How can a binder grip a helical surface where charged side chains sit beside hydrophobic ones? It has to cover the greasy patches while giving the charges partners to replace the water they lose. Here a nanobody faces that problem on a DUF2188 domain-containing protein from Bacillales.

Target sequence: MPWNERNYPPSMKHLLSDVRTKAIEIANALLEEGMEEGRAIAIATAQAKKWHEEHFPDYPGPEHVLHVVPAGEDWAVTAEGREHPLMTAPTKQEAVQYAQQRKASVGADIVIHRQDGTIQSRRTT

Starting nanobody: QLQLVESGGGLVQAGGSMRLSCAASRNIINYDVGWHRQAPGKQRELVAKIFRSLTGYADSVKGRFTISRDNTKNTVYLQMNSLKVEDTAVYYCAAYSYYTNESYWGQGTQVTVSS

Computed backbone of the complex, before any changes:
Amino acid sequence: MPWNERNYPPSMKHLLSDVRTKAIEIANALLEEGMEEGRAIAIATAQAKKWHEEHFPDYPGPEHVLHVVPAGEDWAVTAEGREHPLMTAPTKQEAVQYAQQRKASVGADIVIHRQDGTIQSRRTT
Amino acid sequence: QLQLVESGGGLVQAGGSMRLSCAASRNIINYDVGWHRQAPGKQRELVAKIFRSLTGYADSVKGRFTISRDNTKNTVYLQMNSLKVEDTAVYYCAAYSYYTNESYWGQGTQVTVSS
């Protein structure tokens, strides 16, 4: 049965009312996705507190980590968790420039690879 | 994999109204879905969020913008009223999963408010 304002985990008892309402909704979503109850409650509580403390928190950027990788004779920018590249270009410089523009827009980290696929650098700031 | 496609943008006169749509490739009730915008030379900003029964708005759009969801169409809407020139931006739909910690973004739709 889903949690609600009349029947919620005891650990949520001391939350501020609006924090508890958010935590209940996150916990129910996690349970519906198949998450174990204890983990769902812990994640939901932490996320609701973050939501409250940040007063309208944004998401992580649209691509948390961008990789600049070789793609045959070309170069590609890929995002972790996506199957398809965001773009391809004939030069590494073009791919890096694209990734930097995305970083400036959305705050993503950039991992630059060498031609052999190994990591050359990471730009996190 | 979740795909999001925005539509409904265009040119509108100041004081006018416009509704944006974000069509999702699957049910999105358990995603925290938001509309973001980015004006030229500015950083992207979140303007509205919807998650299950909960909604929230940036102060700059409260009372003018309304976010809603139609679960039968897997679509989230942004109703924008009393539009101002400063609302001119590319508007992006994004969805976040608390389960996977992944975000999915659309390609954006341009909204241009003329005086």

All structures and outcomes here are computed predictions, untested in the laboratory. Residues are numbered sequentially along each chain, without an antibody numbering scheme.

All three binding loops, CDR1 to CDR3, start out against the target's helical stretch from T21 to E33. Each design changes the baseline, the best nanobody so far, and is compared with it.

## Y96M

Can methionine replace this CDR3 tyrosine? The design is predicted to bind far more weakly. Y96 only grazes target Q47, yet M96 leaves no reliable binding pose, a loss the contacts do not explain.

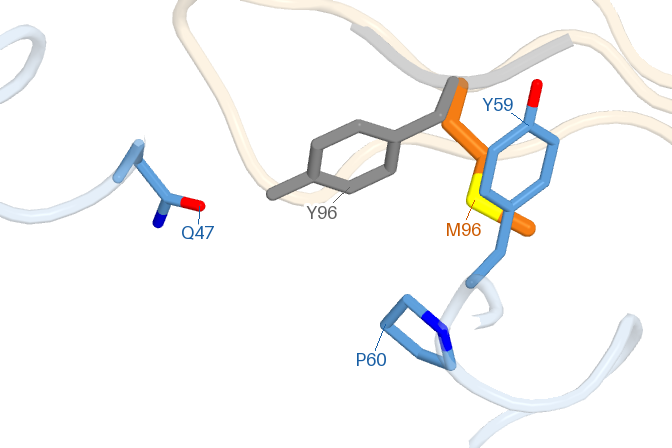
Y96M on the baseline pose near target Q47, Y59 and P60, with the old side chain gray, the new orange and target residues blue. Only one of the repeated predictions is pictured each time, with dashes for its possible hydrogen bonds; the text follows the consensus of the predictions, so the two can differ.

## S103L

What does leucine do further along CDR3? Predicted binding stays about the same. S103 has no lasting contact, whereas L103 meets target Y59 and P60 in a shifted pose. Added contact need not mean added grip, and serine stays.

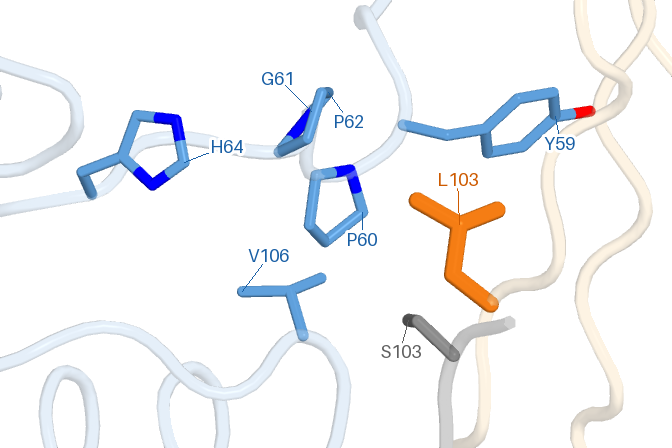
S103L near target Y59, P60 and P62.

## Y57I

What if isoleucine replaces a CDR2 tyrosine? This design is predicted to bind more tightly and becomes the baseline. Y57 brushes target F56, and I57 merely brushes target D58. The benefit may be indirect, since the pose shifts and binder Y98 gains a hydrogen bond to target K22.

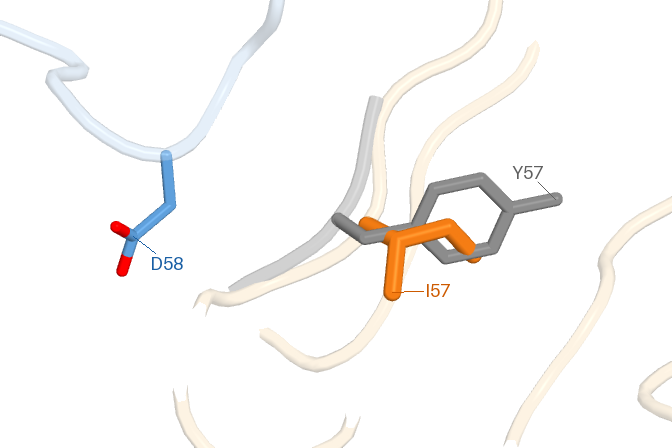
Y57I near target D58, with the old binder laid onto the new pose.

## Y98F

Does Y98 in CDR3 need its hydroxyl? Without it, the nanobody is predicted to bind far more weakly. F98 still packs against target I26 and Q47 and adds L30, but cannot hydrogen-bond to K22. The pose shifts, costing binder D32 its salt bridge to target K22 and binder S53 its backbone hydrogen bond to target E25. These wider losses may explain the size of the drop.

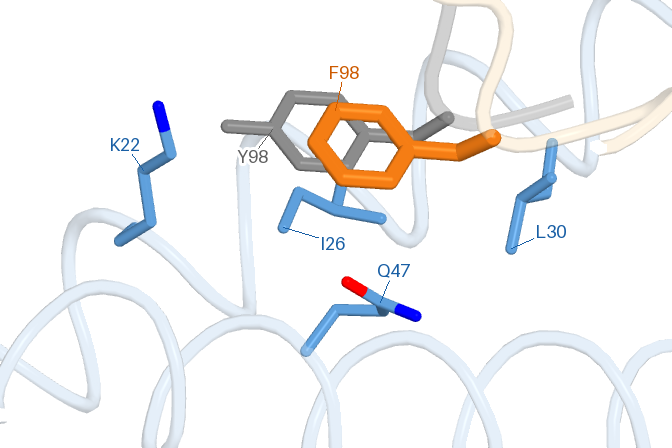
Y98F among target K22, I26, L30 and Q47.

## D32A

How does alanine fare in place of this CDR1 aspartate? Much weaker binding is predicted. D32 forms a salt bridge with target K22, while A32 yields no dependable pose, suggesting that the lysine needs a negative partner.

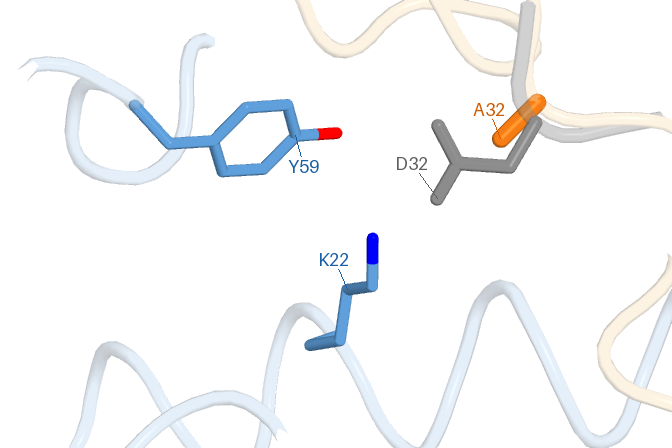
D32A on the baseline pose near target K22 and Y59.

## F51Y

Is there room for a hydroxyl on F51 in CDR2? The design is predicted to bind much more weakly. F51 lies against target E25, I26 and A29. In a different pose, Y51 meets target K22 and W51 and hydrogen-bonds to the K22 backbone. The original, largely nonpolar seat probably accommodates a hydroxyl poorly.

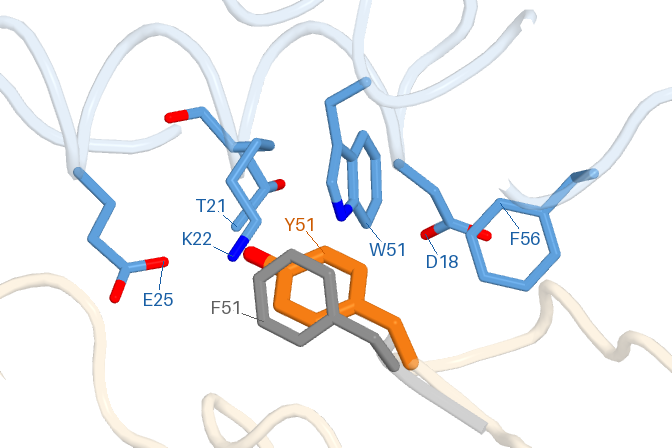
F51Y near target K22, E25 and W51, with the old binder laid onto the new pose.

## Y98I

Could a branched side chain serve at position 98? Predicted binding is far weaker. Tyrosine's contacts with target K22, I26 and Q47 give way to an uncertain pose. With phenylalanine also faring badly, hydrophobicity alone seems insufficient here.

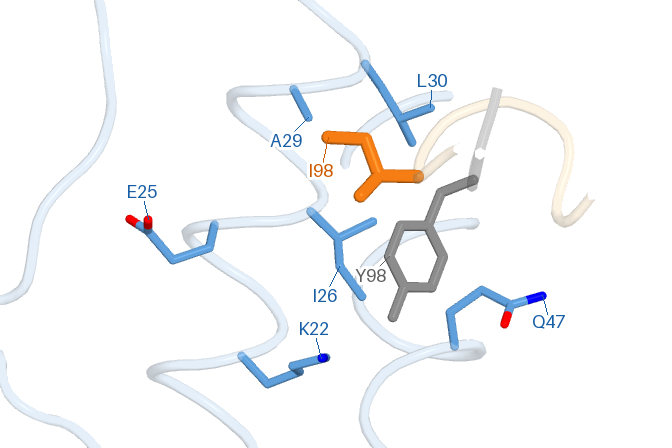
Y98I on the baseline pose near target K22, I26 and Q47.

## N101T

What comes of exchanging two small polar residues in CDR3? Predicted binding hardly moves, and asparagine stays. N101 only skims target Q47 and T101 has no persistent partner, so there is apparently little to lose.

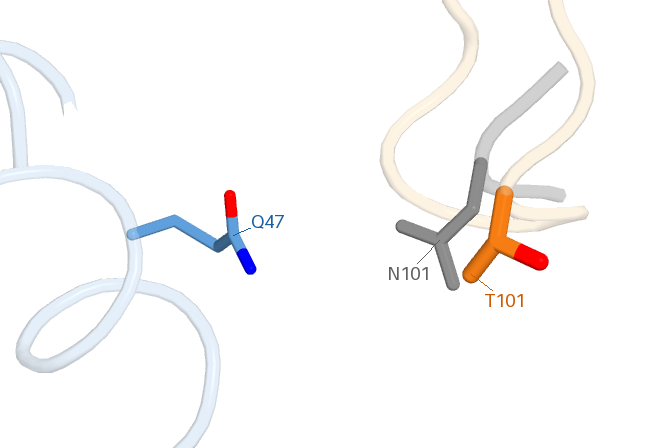
N101T beside target Q47.

## Y96H

How about histidine at position 96? The design is predicted to bind about as tightly as the baseline, which stands. The faint contact with target Q47 goes, the pose shifts, and binder Y98 loses its hydrogen bond to target K22. Given the methionine result, a flat ring here may help shape the loop.

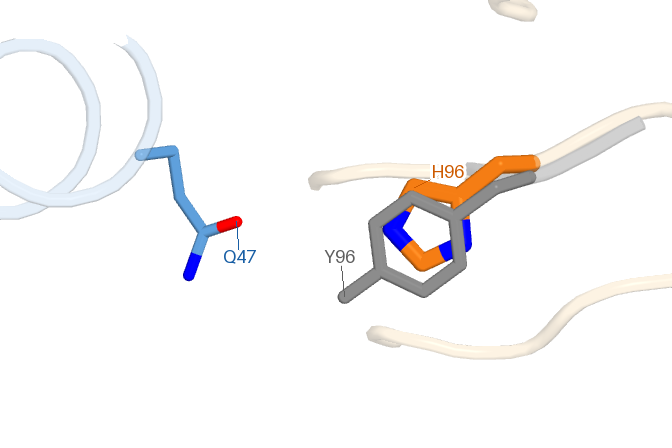
Y96H beside target Q47.

## I57N

Must position 57 be hydrophobic? Asparagine leaves predicted binding essentially level, and isoleucine stays. I57 grazes target D58, and after a pose shift N57 lightly touches D58, Y59 and P60. The earlier gain may therefore owe more to removing tyrosine than to adding isoleucine.

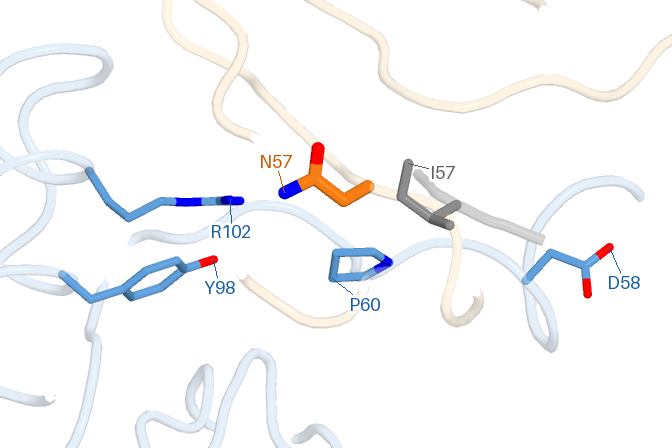
I57N near the target's D58, P60, Y98 and R102.

## L54Y

What happens with a large ring at position 54 in CDR2? The nanobody is predicted to bind far more weakly. L54 rests against target K22, E25 and P62, whereas Y54 meets target W51 in a shifted pose. The ring may be too bulky for leucine's place on the helix.

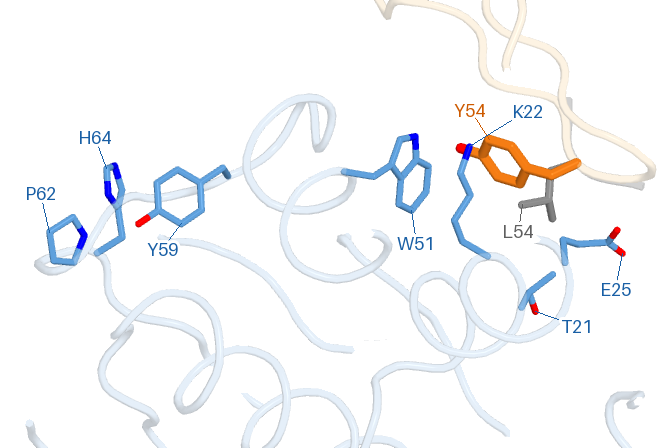
L54Y near target K22, E25, W51 and P62.

## F51V

Would a smaller hydrophobic residue do at position 51? Predicted binding falls sharply, and no convincing pose emerges. Valine is probably too short to cover target E25, I26 and A29 as phenylalanine does.

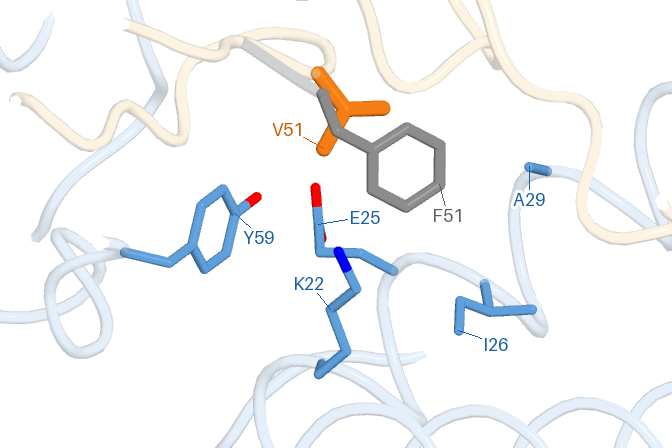
F51V on the baseline pose near target E25, I26 and A29.

## L54I

Does the position of a branch matter? With isoleucine, the design is predicted to bind more weakly. I54 keeps target K22 and E25 and trades P62 for T21, but the pose shifts and binder S53 loses its backbone hydrogen bond to target E25. Branching nearer the backbone may disturb this turn of CDR2.

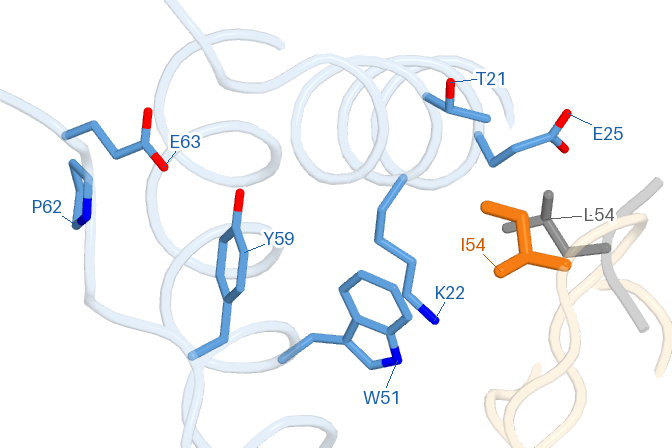
L54I near target T21, K22, E25 and P62.

## Y99T

Can threonine stand in for Y99 in CDR3? Weaker binding is predicted. Tyrosine covers target L30, E33 and M35, while threonine offers only a hydrogen bond to E33. The pose shifts, and binder N30 and Y98 lose hydrogen bonds too. The new polar contact seems a poor trade for broad packing.

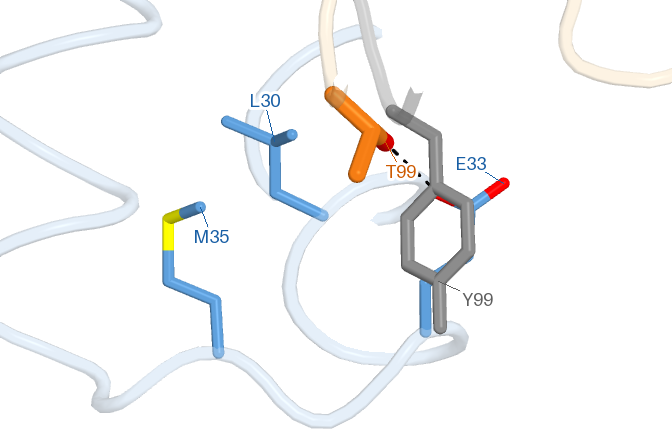
Y99T beside target L30, E33 and M35.

## R52Q

What if a CDR2 arginine becomes neutral glutamine? This design is predicted to bind far more weakly. R52 lies along target N28 and A29 and forms salt bridges with E25 and E32. Q52 gives no trustworthy pose, plausibly because it cannot balance those charges.

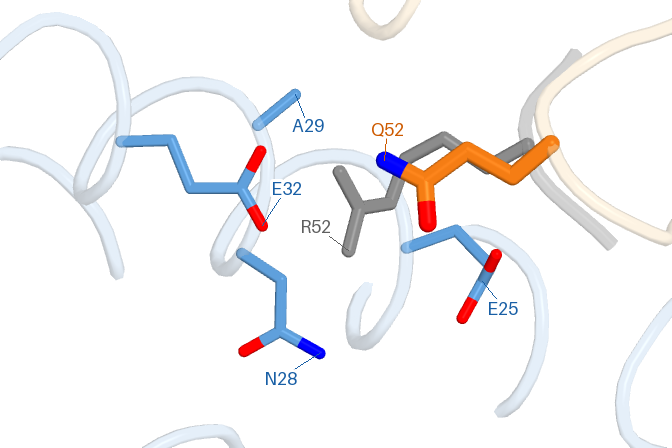
R52Q on the baseline pose near target E25, N28, A29 and E32.

## R52H

And histidine in the same place? Predicted binding is again much weaker, with no settled pose. Shorter than arginine and mostly uncharged at neutral pH, histidine is unlikely to bridge target E25 and E32.

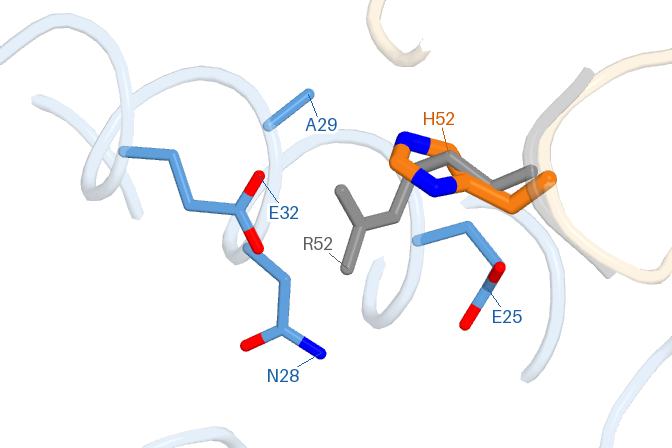
R52H on the baseline pose near target E25, N28, A29 and E32.

## F51W

Does a larger ring suit position 51? The tryptophan design is predicted to bind far more weakly and cannot be placed reliably. Its double ring may crowd the space against target E25, I26 and A29 that phenylalanine fills.

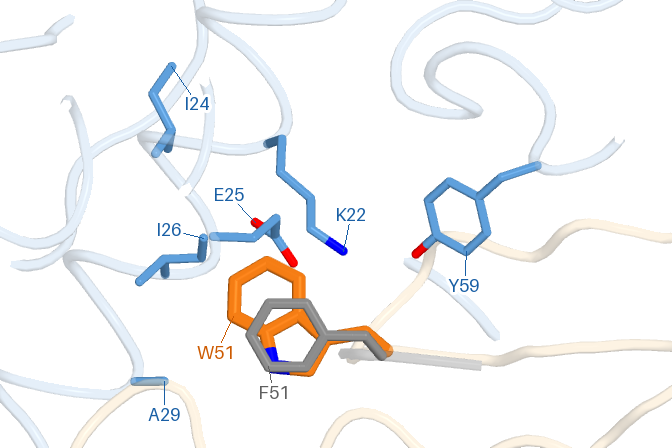
F51W on the baseline pose near target K22, E25, I26 and A29.

## F51Q

What about a flexible, polar side chain there? Glutamine weakens predicted binding greatly and leaves the pose unresolved. Its amide is probably a poor substitute for a nonpolar ring over target I26 and A29.

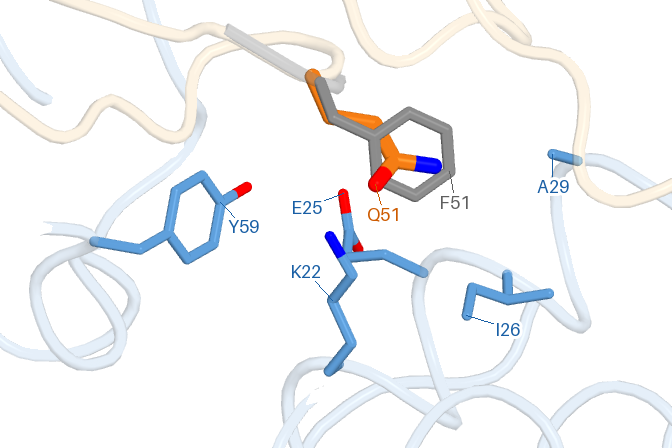
F51Q on the baseline pose near target E25, I26 and A29.

## G56L

What follows from giving a CDR2 glycine a side chain? The design is predicted to bind more tightly and becomes the baseline. G56 scarcely reaches target R82, whereas L56 packs against target W51 and H55, whose rings plausibly suit a hydrophobic partner. The pose shifts, and binder D59 no longer sits close to the like-charged target D58, which may also help. Binder Y98 loses its hydrogen bond to target K22, so that bond appears dispensable.

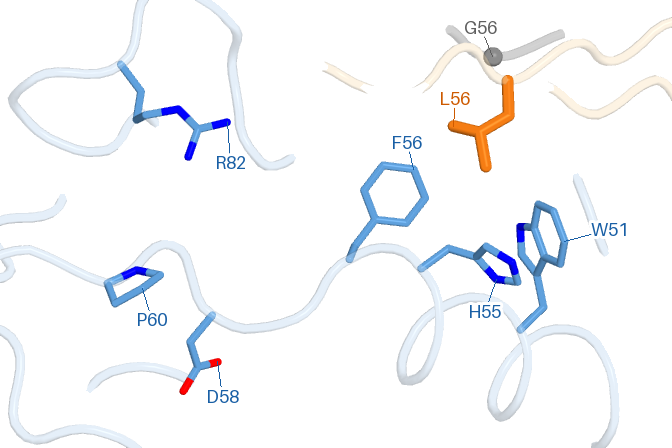
G56L near target W51, H55, F56 and R82.

## What the predictions favor

The best design carries Y57I/G56L. It is predicted to bind far more tightly than the starting nanobody, with moderate confidence in the modelled interface.

Final nanobody: QLQLVESGGGLVQAGGSMRLSCAASRNIINYDVGWHRQAPGKQRELVAKIFRSLTLIADSVKGRFTISRDNTKNTVYLQMNSLKVEDTAVYYCAAYSYYTNESYWGQGTQVTVSS

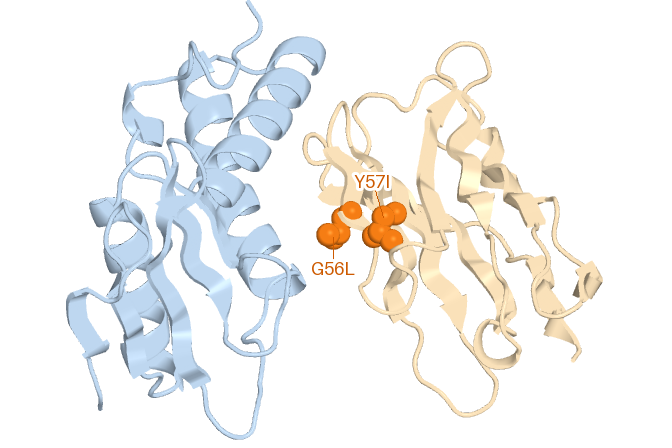
The final complex, with the target pale blue, the binder pale orange and the Y57I/G56L side chains as orange spheres.

The predictions favor a binder that pairs the helix's charges, with aspartate at 32 facing target K22 and arginine at 52 spanning target E25 and E32. Binder N30 and S53 add hydrogen bonds to those glutamates, though neither is varied here.

The packing positions favor particular shapes: phenylalanine at 51 over target I26 and A29, leucine at 54 against target K22 and E25, tyrosine at 98 on target I26 and Q47, and tyrosine at 99 across target L30, E33 and M35. Leucine at 56 extends the interface to target W51 and H55. At the fringe, isoleucine or asparagine is preferred to tyrosine at 57, while the changes at 101 and 103 make little difference.

The predictions argue against neutralizing binder positions 32 or 52, altering the size or polarity of 51, reshaping 54, replacing the tyrosines at 98 and 99, or trading the ring at 96 for methionine. A new contact seems most useful when the central salt bridges and packing survive alongside it.